Student: What are we starting from, and how does it sit?

Tutor: The target is a thioredoxin domain-containing protein from Thermoprotei, and the binder is a 70-residue minibinder. Every structure and binding outcome here is a computer prediction, not a measurement.

Target sequence: MMEDKELLDLLEKIATRIIKQRSSKMEEESVKKIEVDMVGVDSPHGIYIYDPNKDKWVLVRTKGEYFKPDKDGFYVIYFDNTRCPACRIYDLAWYPYVKLIGSGLENTYFIVVLCDWFARECKSEAAKKSFEHYDIHASPTTLLIYVENGEIKDIEKIEGSKPLDKLAEIIDKFIKKHKKS

Starting binder: DEFERRLARARAEVNEKGLPAMEYFLDIFNAQGGDLTEEEYEEMKEVDRAYIRAVSALLRLYREYRRAQQ

Computed backbone of the complex, before any changes:
């Protein structure tokens, strides 16, 4: 028959092991998200959202479903292929636009979906499914989405590289199309 | 004044070096039927790293200066 002190000591050892396992699991699950100044050719494939307060692009998802708007507002989504020279050109307009102009727009969210070559050369399930779901077959492609009352009310697909002033004009026109007094 | 000179230099670097370098790779890509060799892709990525990083750093500095003057 085990003494009460020995039993308590055993239970304490078991509890300590359980707590240590949970702490290690929590630390792994709380791994800091990747944040970059710009989503570049060396960035992990996935879905990035621009955080204007940090001035950073945050890798929010690599696995799971395609990017689906979850809040009312405007979404501007750049489908980026690292191997596309036209995407490399577009980067020189996209990132200045977002940082200098787009960051000041209300209820407007900027996203980059990154793969090497459309869904065909993509290491991220979420990014691959995003290319497939939105039927992206040209690069760069910028997708404009308006969401109201939890529903997508408009989608426009802009294919090809755009200089900064044209990109700004296109986005401004899309926003004004859906704004009311 | 010094800030405007830094911004103008960065804009010139992009427009006079970065953009033409990327257009060079686009021309090769199109001439080869929508493809590059692996070596050409790596060269394109190296050029992209250089100019995109410089633009990013300058844009961050611009935002910091604007915040500090408010």
């Amino acid at each position: 028959m085990m003494e009460d002190k020995e039993l308590l000591d055993l239970l304490e050892k078991i509890a300590t092991r359980i707590i240590k396992q949970r702490s290690s699991k929590m630390e792994e699950e709380s791994v800091k998200k990747i944040e970059v100044d710009m989503v570049g050719v060396d960035s992990p494939h996935g879905i990035y959202i621009y955080d204007p307060n940090k001035d950073k692009w945050v890798l929010v998802r690599t696995k799971g479903e395609y990017f689906k708007p979850d809040k009312d507002g405007f979404y501007v989504i750049y489908f980026d292929n690292t191997r596309c020279p036209a995407c490399r050109i577009y980067d020189l307009a996209w990132y200045p636009y977002v940082k200098l102009i787009g960051s000041g727009l209300e209820n407007t969210y900027f996203i980059v979906v990154l793969c090497d070559w459309f869904a065909r050369e993509c290491k991220s399930e979420a990014a691959k499914k995003s290319f497939e779901h939105y039927d992206i077959h040209a690069s760069p492609t910028t997708l404009l989405i308006y969401v109201e009352n939890g529903e997508i009310k408009d989608i426009e697909k802009i294919e090809g590289s755009k200089p900064l002033d044209k990109l700004a004009e296109i986005i401004d026109k899309f926003i004004k199309k859906h704004k009311k007094s | 004044d010094e800030f405007e000179r830094r911004l103008a230099r960065a804009r010139a670097e992009v427009n006079e070096k970065g953009l033409p370098a990327m257009e060079y790779f686009l021309d090769i890509f199109n001439a080869q039927g929508g493809d590059l060799t692996e070596e050409e892709y790596e060269e394109m990525k190296e050029v992209d790293r250089a100019y995109i990083r410089a633009v990013s750093a300058l844009l961050r500095l611009y935002r910091e200066y604007r915040r500090a003057q408010q």

The binder lays two helices against the target. The first uses nonpolar side chains to cover target P85, I89, L92 and W117. The second makes salt bridges to target R83, R88, D42, D37 and D55, and rests its L59 among target Y95, P96, K99 and L100. This design is our first baseline, and only a predicted improvement replaces a baseline.

Student: True or false: in the first trial, the mutation Y62L changes binding very little.

Tutor: True, as predicted. The binder's tyrosine lay against target L100. The pose shifts, and the leucine meets target L11, E12 and A15 instead. Binder R11 picks up target L8 while binder V14 leaves target L92, so gains and losses may cancel. We keep the starting design.

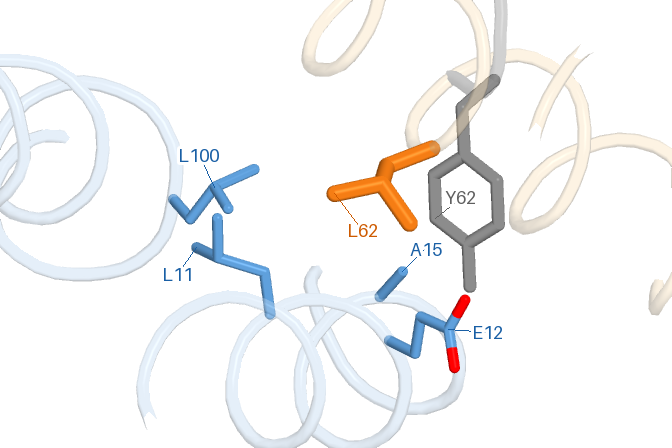
Y62L with target L11, E12, A15 and L100, the old binder laid onto the new pose; the old side chain is gray, the new one orange and the target's residues blue. Here and below, any dashes link polar atoms that lie close in one sampled model; the text counts only contacts that most of the models share.

Student: Where does L26M with Y41W land relative to the baseline?

Tutor: Far below it in predicted binding. Methionine at binder position 26 keeps target P85 and A86 but loses I89. The tryptophan keeps target R83 and adds V41 and T82. Thinner nonpolar packing around I89 could be the cost, but this trial cannot separate the two mutations.

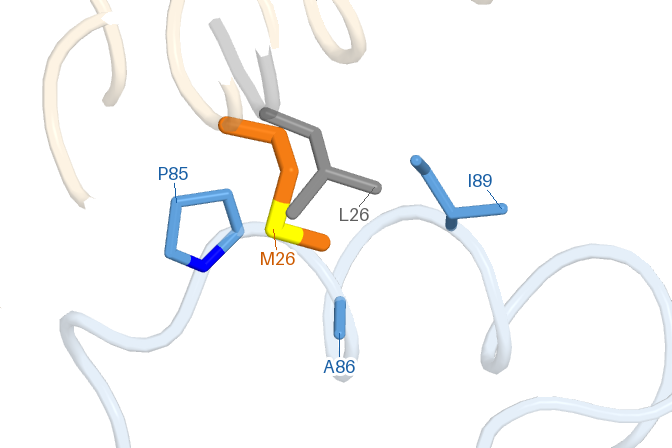
L26M with target P85, A86 and I89.

Student: Give me a call on Y51K: keep, cut, or indifferent?

Tutor: Keep; modelled binding improves. The tyrosine had no lasting contact with the target. The lysine forms a salt bridge with target D91, hydrogen-bonds to the backbone of R88 and lies against L92. These gains presumably outweigh its nearness to the positive R88 side chain and the loss of binder V14's contact with L92. Y51K joins the baseline.

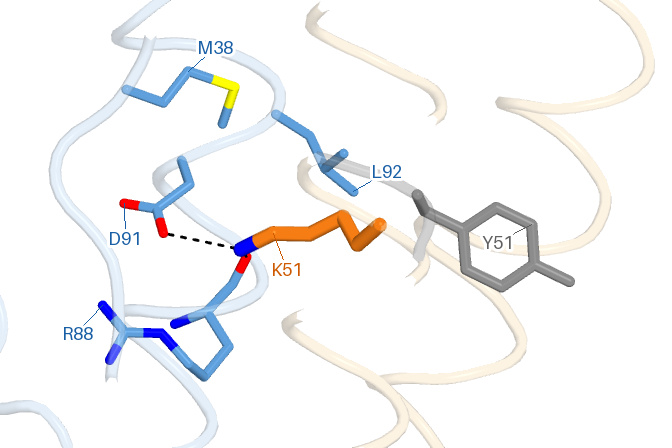
Y51K with target M38, R88, D91 and L92.

Student: What is the expected effect of L59I with R60E?

Tutor: They are expected to enhance binding. The isoleucine touches the same four target residues as the leucine did. The glutamate gives up a salt bridge to target D37 and sits near the negative D55, which looks unfavorable, so the direct contacts don't explain the gain. The pose also shifts: binder L19 settles on target L92, and binder R63 hydrogen-bonds to the backbone of target K99. Neither mutation can take sole credit, and both are carried forward.

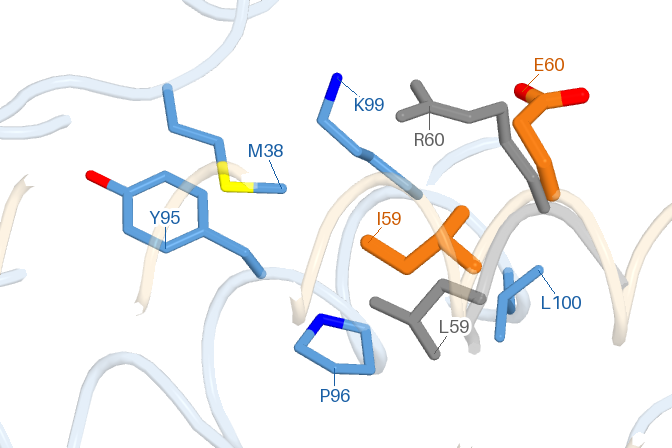
L59I and R60E with target M38, Y95, P96, K99 and L100, the old binder laid onto the new pose.

Student: Will the target be bound less tightly after Y62L on this baseline?

Tutor: No, about equally tightly in the prediction. This time the leucine simply takes over the tyrosine's contact with target L100. That nonpolar neighbor seems not to need an aromatic ring. The baseline retains Y62.

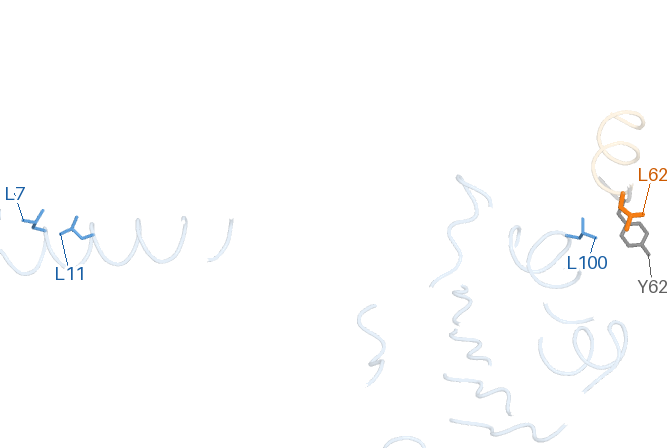
Y62L with target L7, L11 and L100.

Student: True or false: M22A makes little difference to binding.

Tutor: False; predicted binding deteriorates sharply. The binder's methionine spanned target R88 and I89, whereas alanine reaches only I89. An arginine's carbon chain offers a surface to pack against, and a lone methyl group probably leaves a gap there. M22 stays.

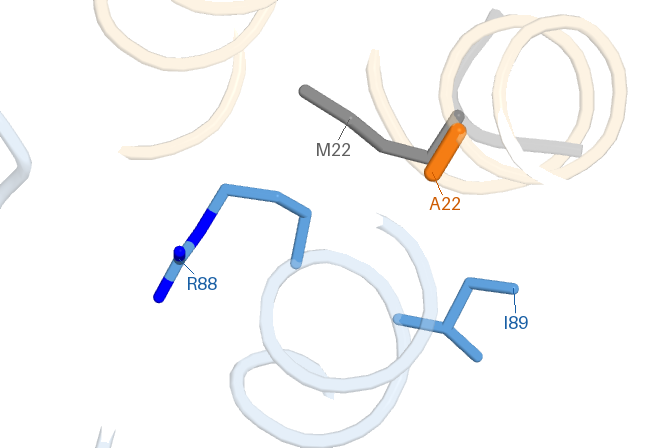
M22A with target R88 and I89.

Student: How does R63H compare with the baseline?

Tutor: Its computed binding is weaker. The binder's arginine made both a salt bridge to target D55 and a hydrogen bond to the backbone of K99. Histidine, shorter and mostly uncharged, manages just a hydrogen bond to D55. Binder E60 no longer sits near D55, but that relief seems too small to compensate.

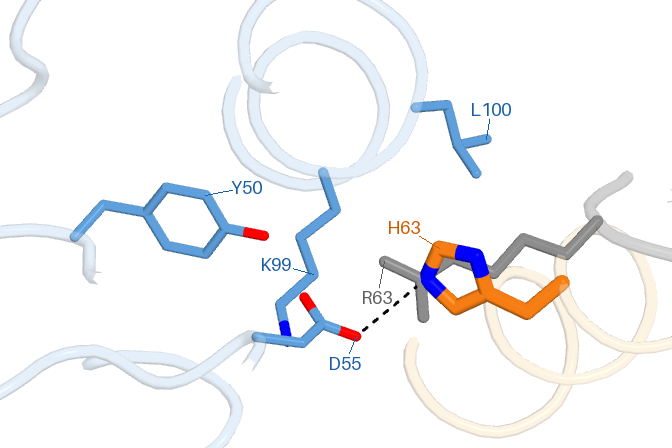
R63H with target Y50, D55, K99 and L100.

Student: Keep, cut, or indifferent on E38Q?

Tutor: Indifferent; predicted binding is flat. The binder's glutamate formed a salt bridge with target R83, and the neutral glutamine only grazes it. That pair apparently contributes little, perhaps because water competes well for both charges. The baseline is unchanged.

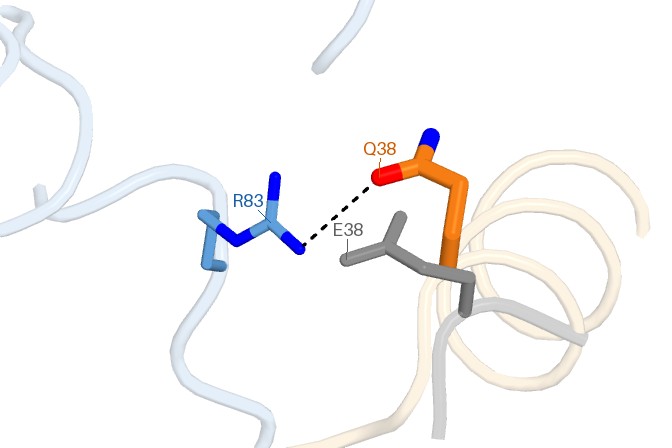
E38Q with target R83.

Student: What should I expect from L19E with D48A?

Tutor: Expect diminished binding. Binder L19 covered target I89 and L92, but the charged glutamate hardly reaches I89. Alanine at 48 still touches target R88, yet loses the salt bridge to it and the contact with V41, while escaping a like charge at D91. Other contacts rearrange, including a new salt bridge from binder D35 to target R120 and the loss of binder F29's contact with target W117. Either mutation could be responsible, and neither is kept.

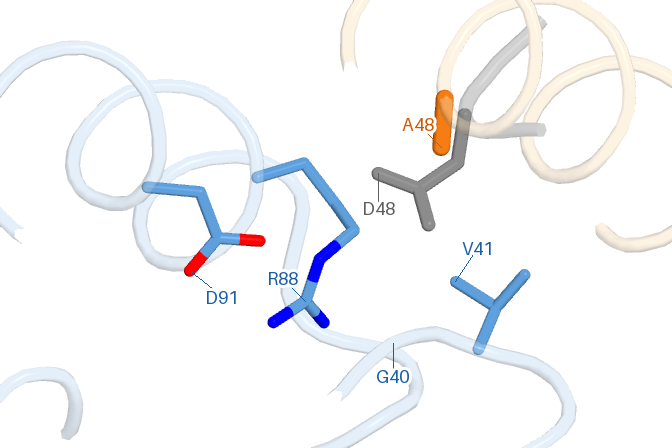
D48A with target G40, V41, R88 and D91.

Student: Is the target held less tightly after F29M with Y65L?

Tutor: No, the model has it held about as tightly. Methionine touches target P85 and W117 just as phenylalanine did, so a long, flexible side chain may stand in for the ring. Binder position 65 has no persistent target contact either way. Binder L26 loses target I89 here too, so that loss alone need not be costly. The baseline stands.

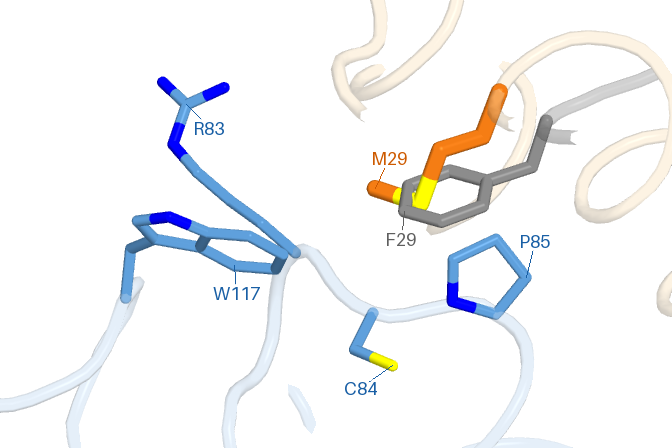
F29M with target R83, C84, P85 and W117.

Student: True or false: Y41F leaves binding much as it is.

Tutor: True, according to the prediction. The binder's ring still lies against target R83 and now also touches T82. The hydroxyl appears dispensable, but removing it brings no clear gain, so Y41 remains.

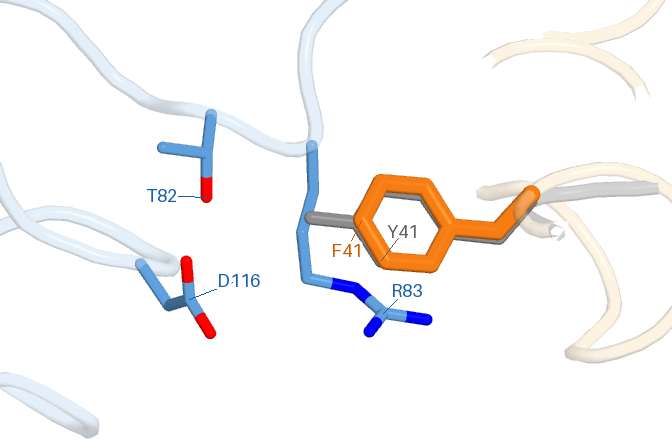
Y41F with target T82, R83 and D116.

Student: Where does F29V land?

Tutor: Below the baseline in modelled binding. Valine keeps target P85 but loses W117, which both phenylalanine and methionine reached. A new backbone hydrogen bond from binder L36 to target R83 does not make up the difference. This suggests that position 29 needs enough length to span both residues.

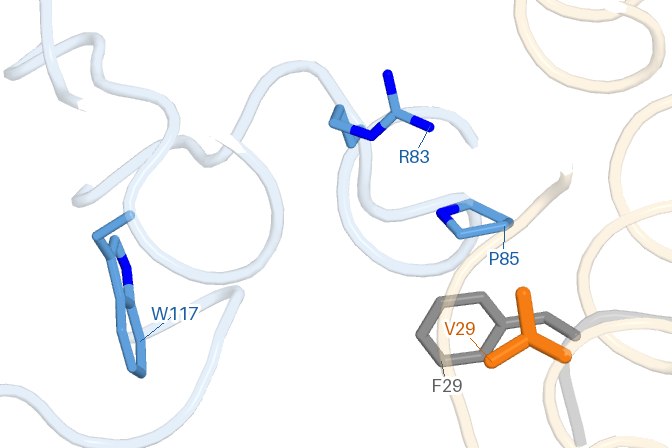
F29V with target R83, P85 and W117.

Student: What is your call on R49K?

Tutor: Cut; predicted binding worsens. The binder's arginine formed a salt bridge with target D42, which the lysine only brushes. Binder K45 pairs with D42 instead, and binder D35 meets target W117, without rescuing the design. Arginine's longer reach and broad charged head probably matter beyond the charge itself.

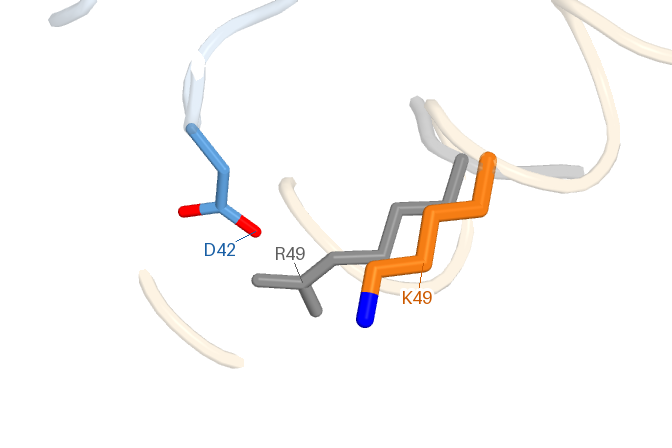
R49K with target D42.

Student: What effect is expected from Y41W with R66V?

Tutor: Essentially none on computed binding, so the baseline holds. The tryptophan again adds target V41 and T82 to its contact with R83. The valine gives up the arginine's packing and backbone hydrogen bond at target L100, and binder M44 loses target R88. The effects may offset each other. Tryptophan being tolerated here casts suspicion on L26M in the earlier pair, although the baselines differ.

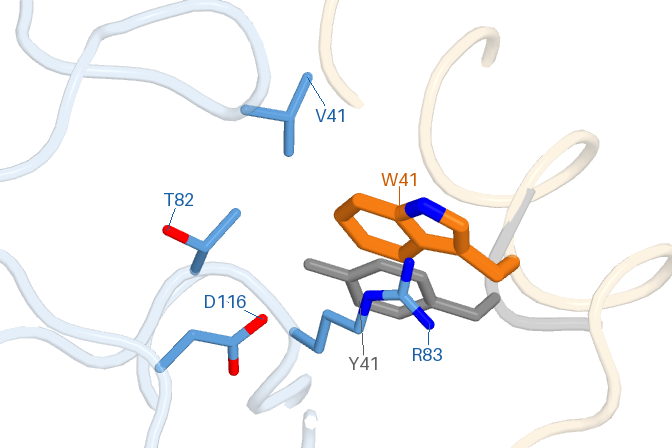
Y41W with target V41, T82, R83 and D116.

Student: Will binding be weaker after F29L with S56M?

Tutor: Yes, much weaker, the model predicts. Leucine at binder position 29, like valine, keeps target P85 and loses W117. Methionine replaces the serine's hydrogen bond to target D37 with packing against D37, M38 and K99. The pose shifts, and binder L26 loses target I89. Lost reach at 29 and added bulk at 56 could both contribute, and neither is carried forward.

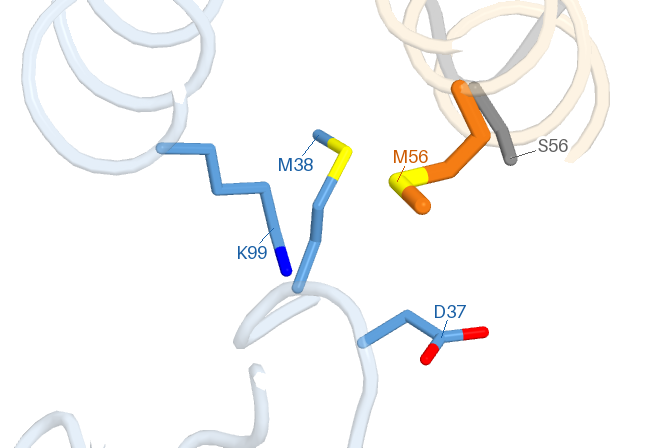
S56M with target D37, M38 and K99, the old binder laid onto the new pose.

Student: True or false: N15W changes binding very little.

Tutor: False; predicted binding improves. The binder's asparagine had no stable target contact, while the tryptophan lies against target L92. Its broad ring probably shields more of that nonpolar side chain from water. N15W enters the baseline.

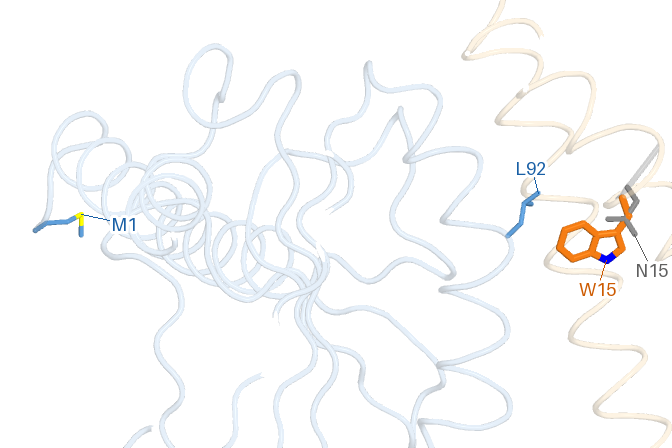
N15W with target M1 and L92.

Student: Which design is best overall?

Tutor: The one carrying N15W, Y51K, L59I and R60E. It is predicted to bind far better than the start, with a confidently modelled interface.

Final binder: DEFERRLARARAEVWEKGLPAMEYFLDIFNAQGGDLTEEEYEEMKEVDRAKIRAVSALIELYREYRRAQQ

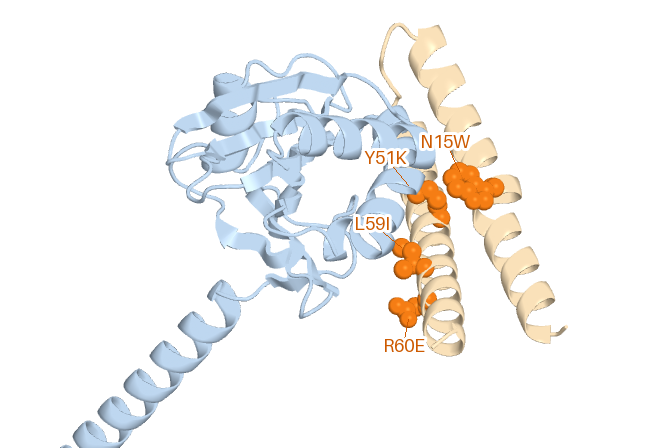
The whole final complex, with the target pale blue, the binder pale orange and the side chains that differ from the start as orange spheres.

Student: So what does this target want from a binder?

Tutor: The predictions favor generous nonpolar cover from the first helix: M22 against target R88 and I89, phenylalanine or perhaps methionine at 29 spanning target P85 and W117, and W15 on target L92. Binder L19 and L26 line the same surface, though each was changed only in a pair.

On the second helix, they favor positive side chains that reach the target's aspartates: K51 for D91, R49 for D42 and R63 for D55. Binder I59 and E60 are favored as a pair, with the isoleucine against target Y95, P96, K99 and L100. There is more freedom at binder position 38, among aromatic rings at 41, and between tyrosine and leucine at 62.

They argue against shortening binder position 22 or 29 and against replacing R49 with lysine or R63 with histidine. More tentatively, they discourage putting a charge at 19, removing the one at 48, using methionine at 26 or adding bulk at 56.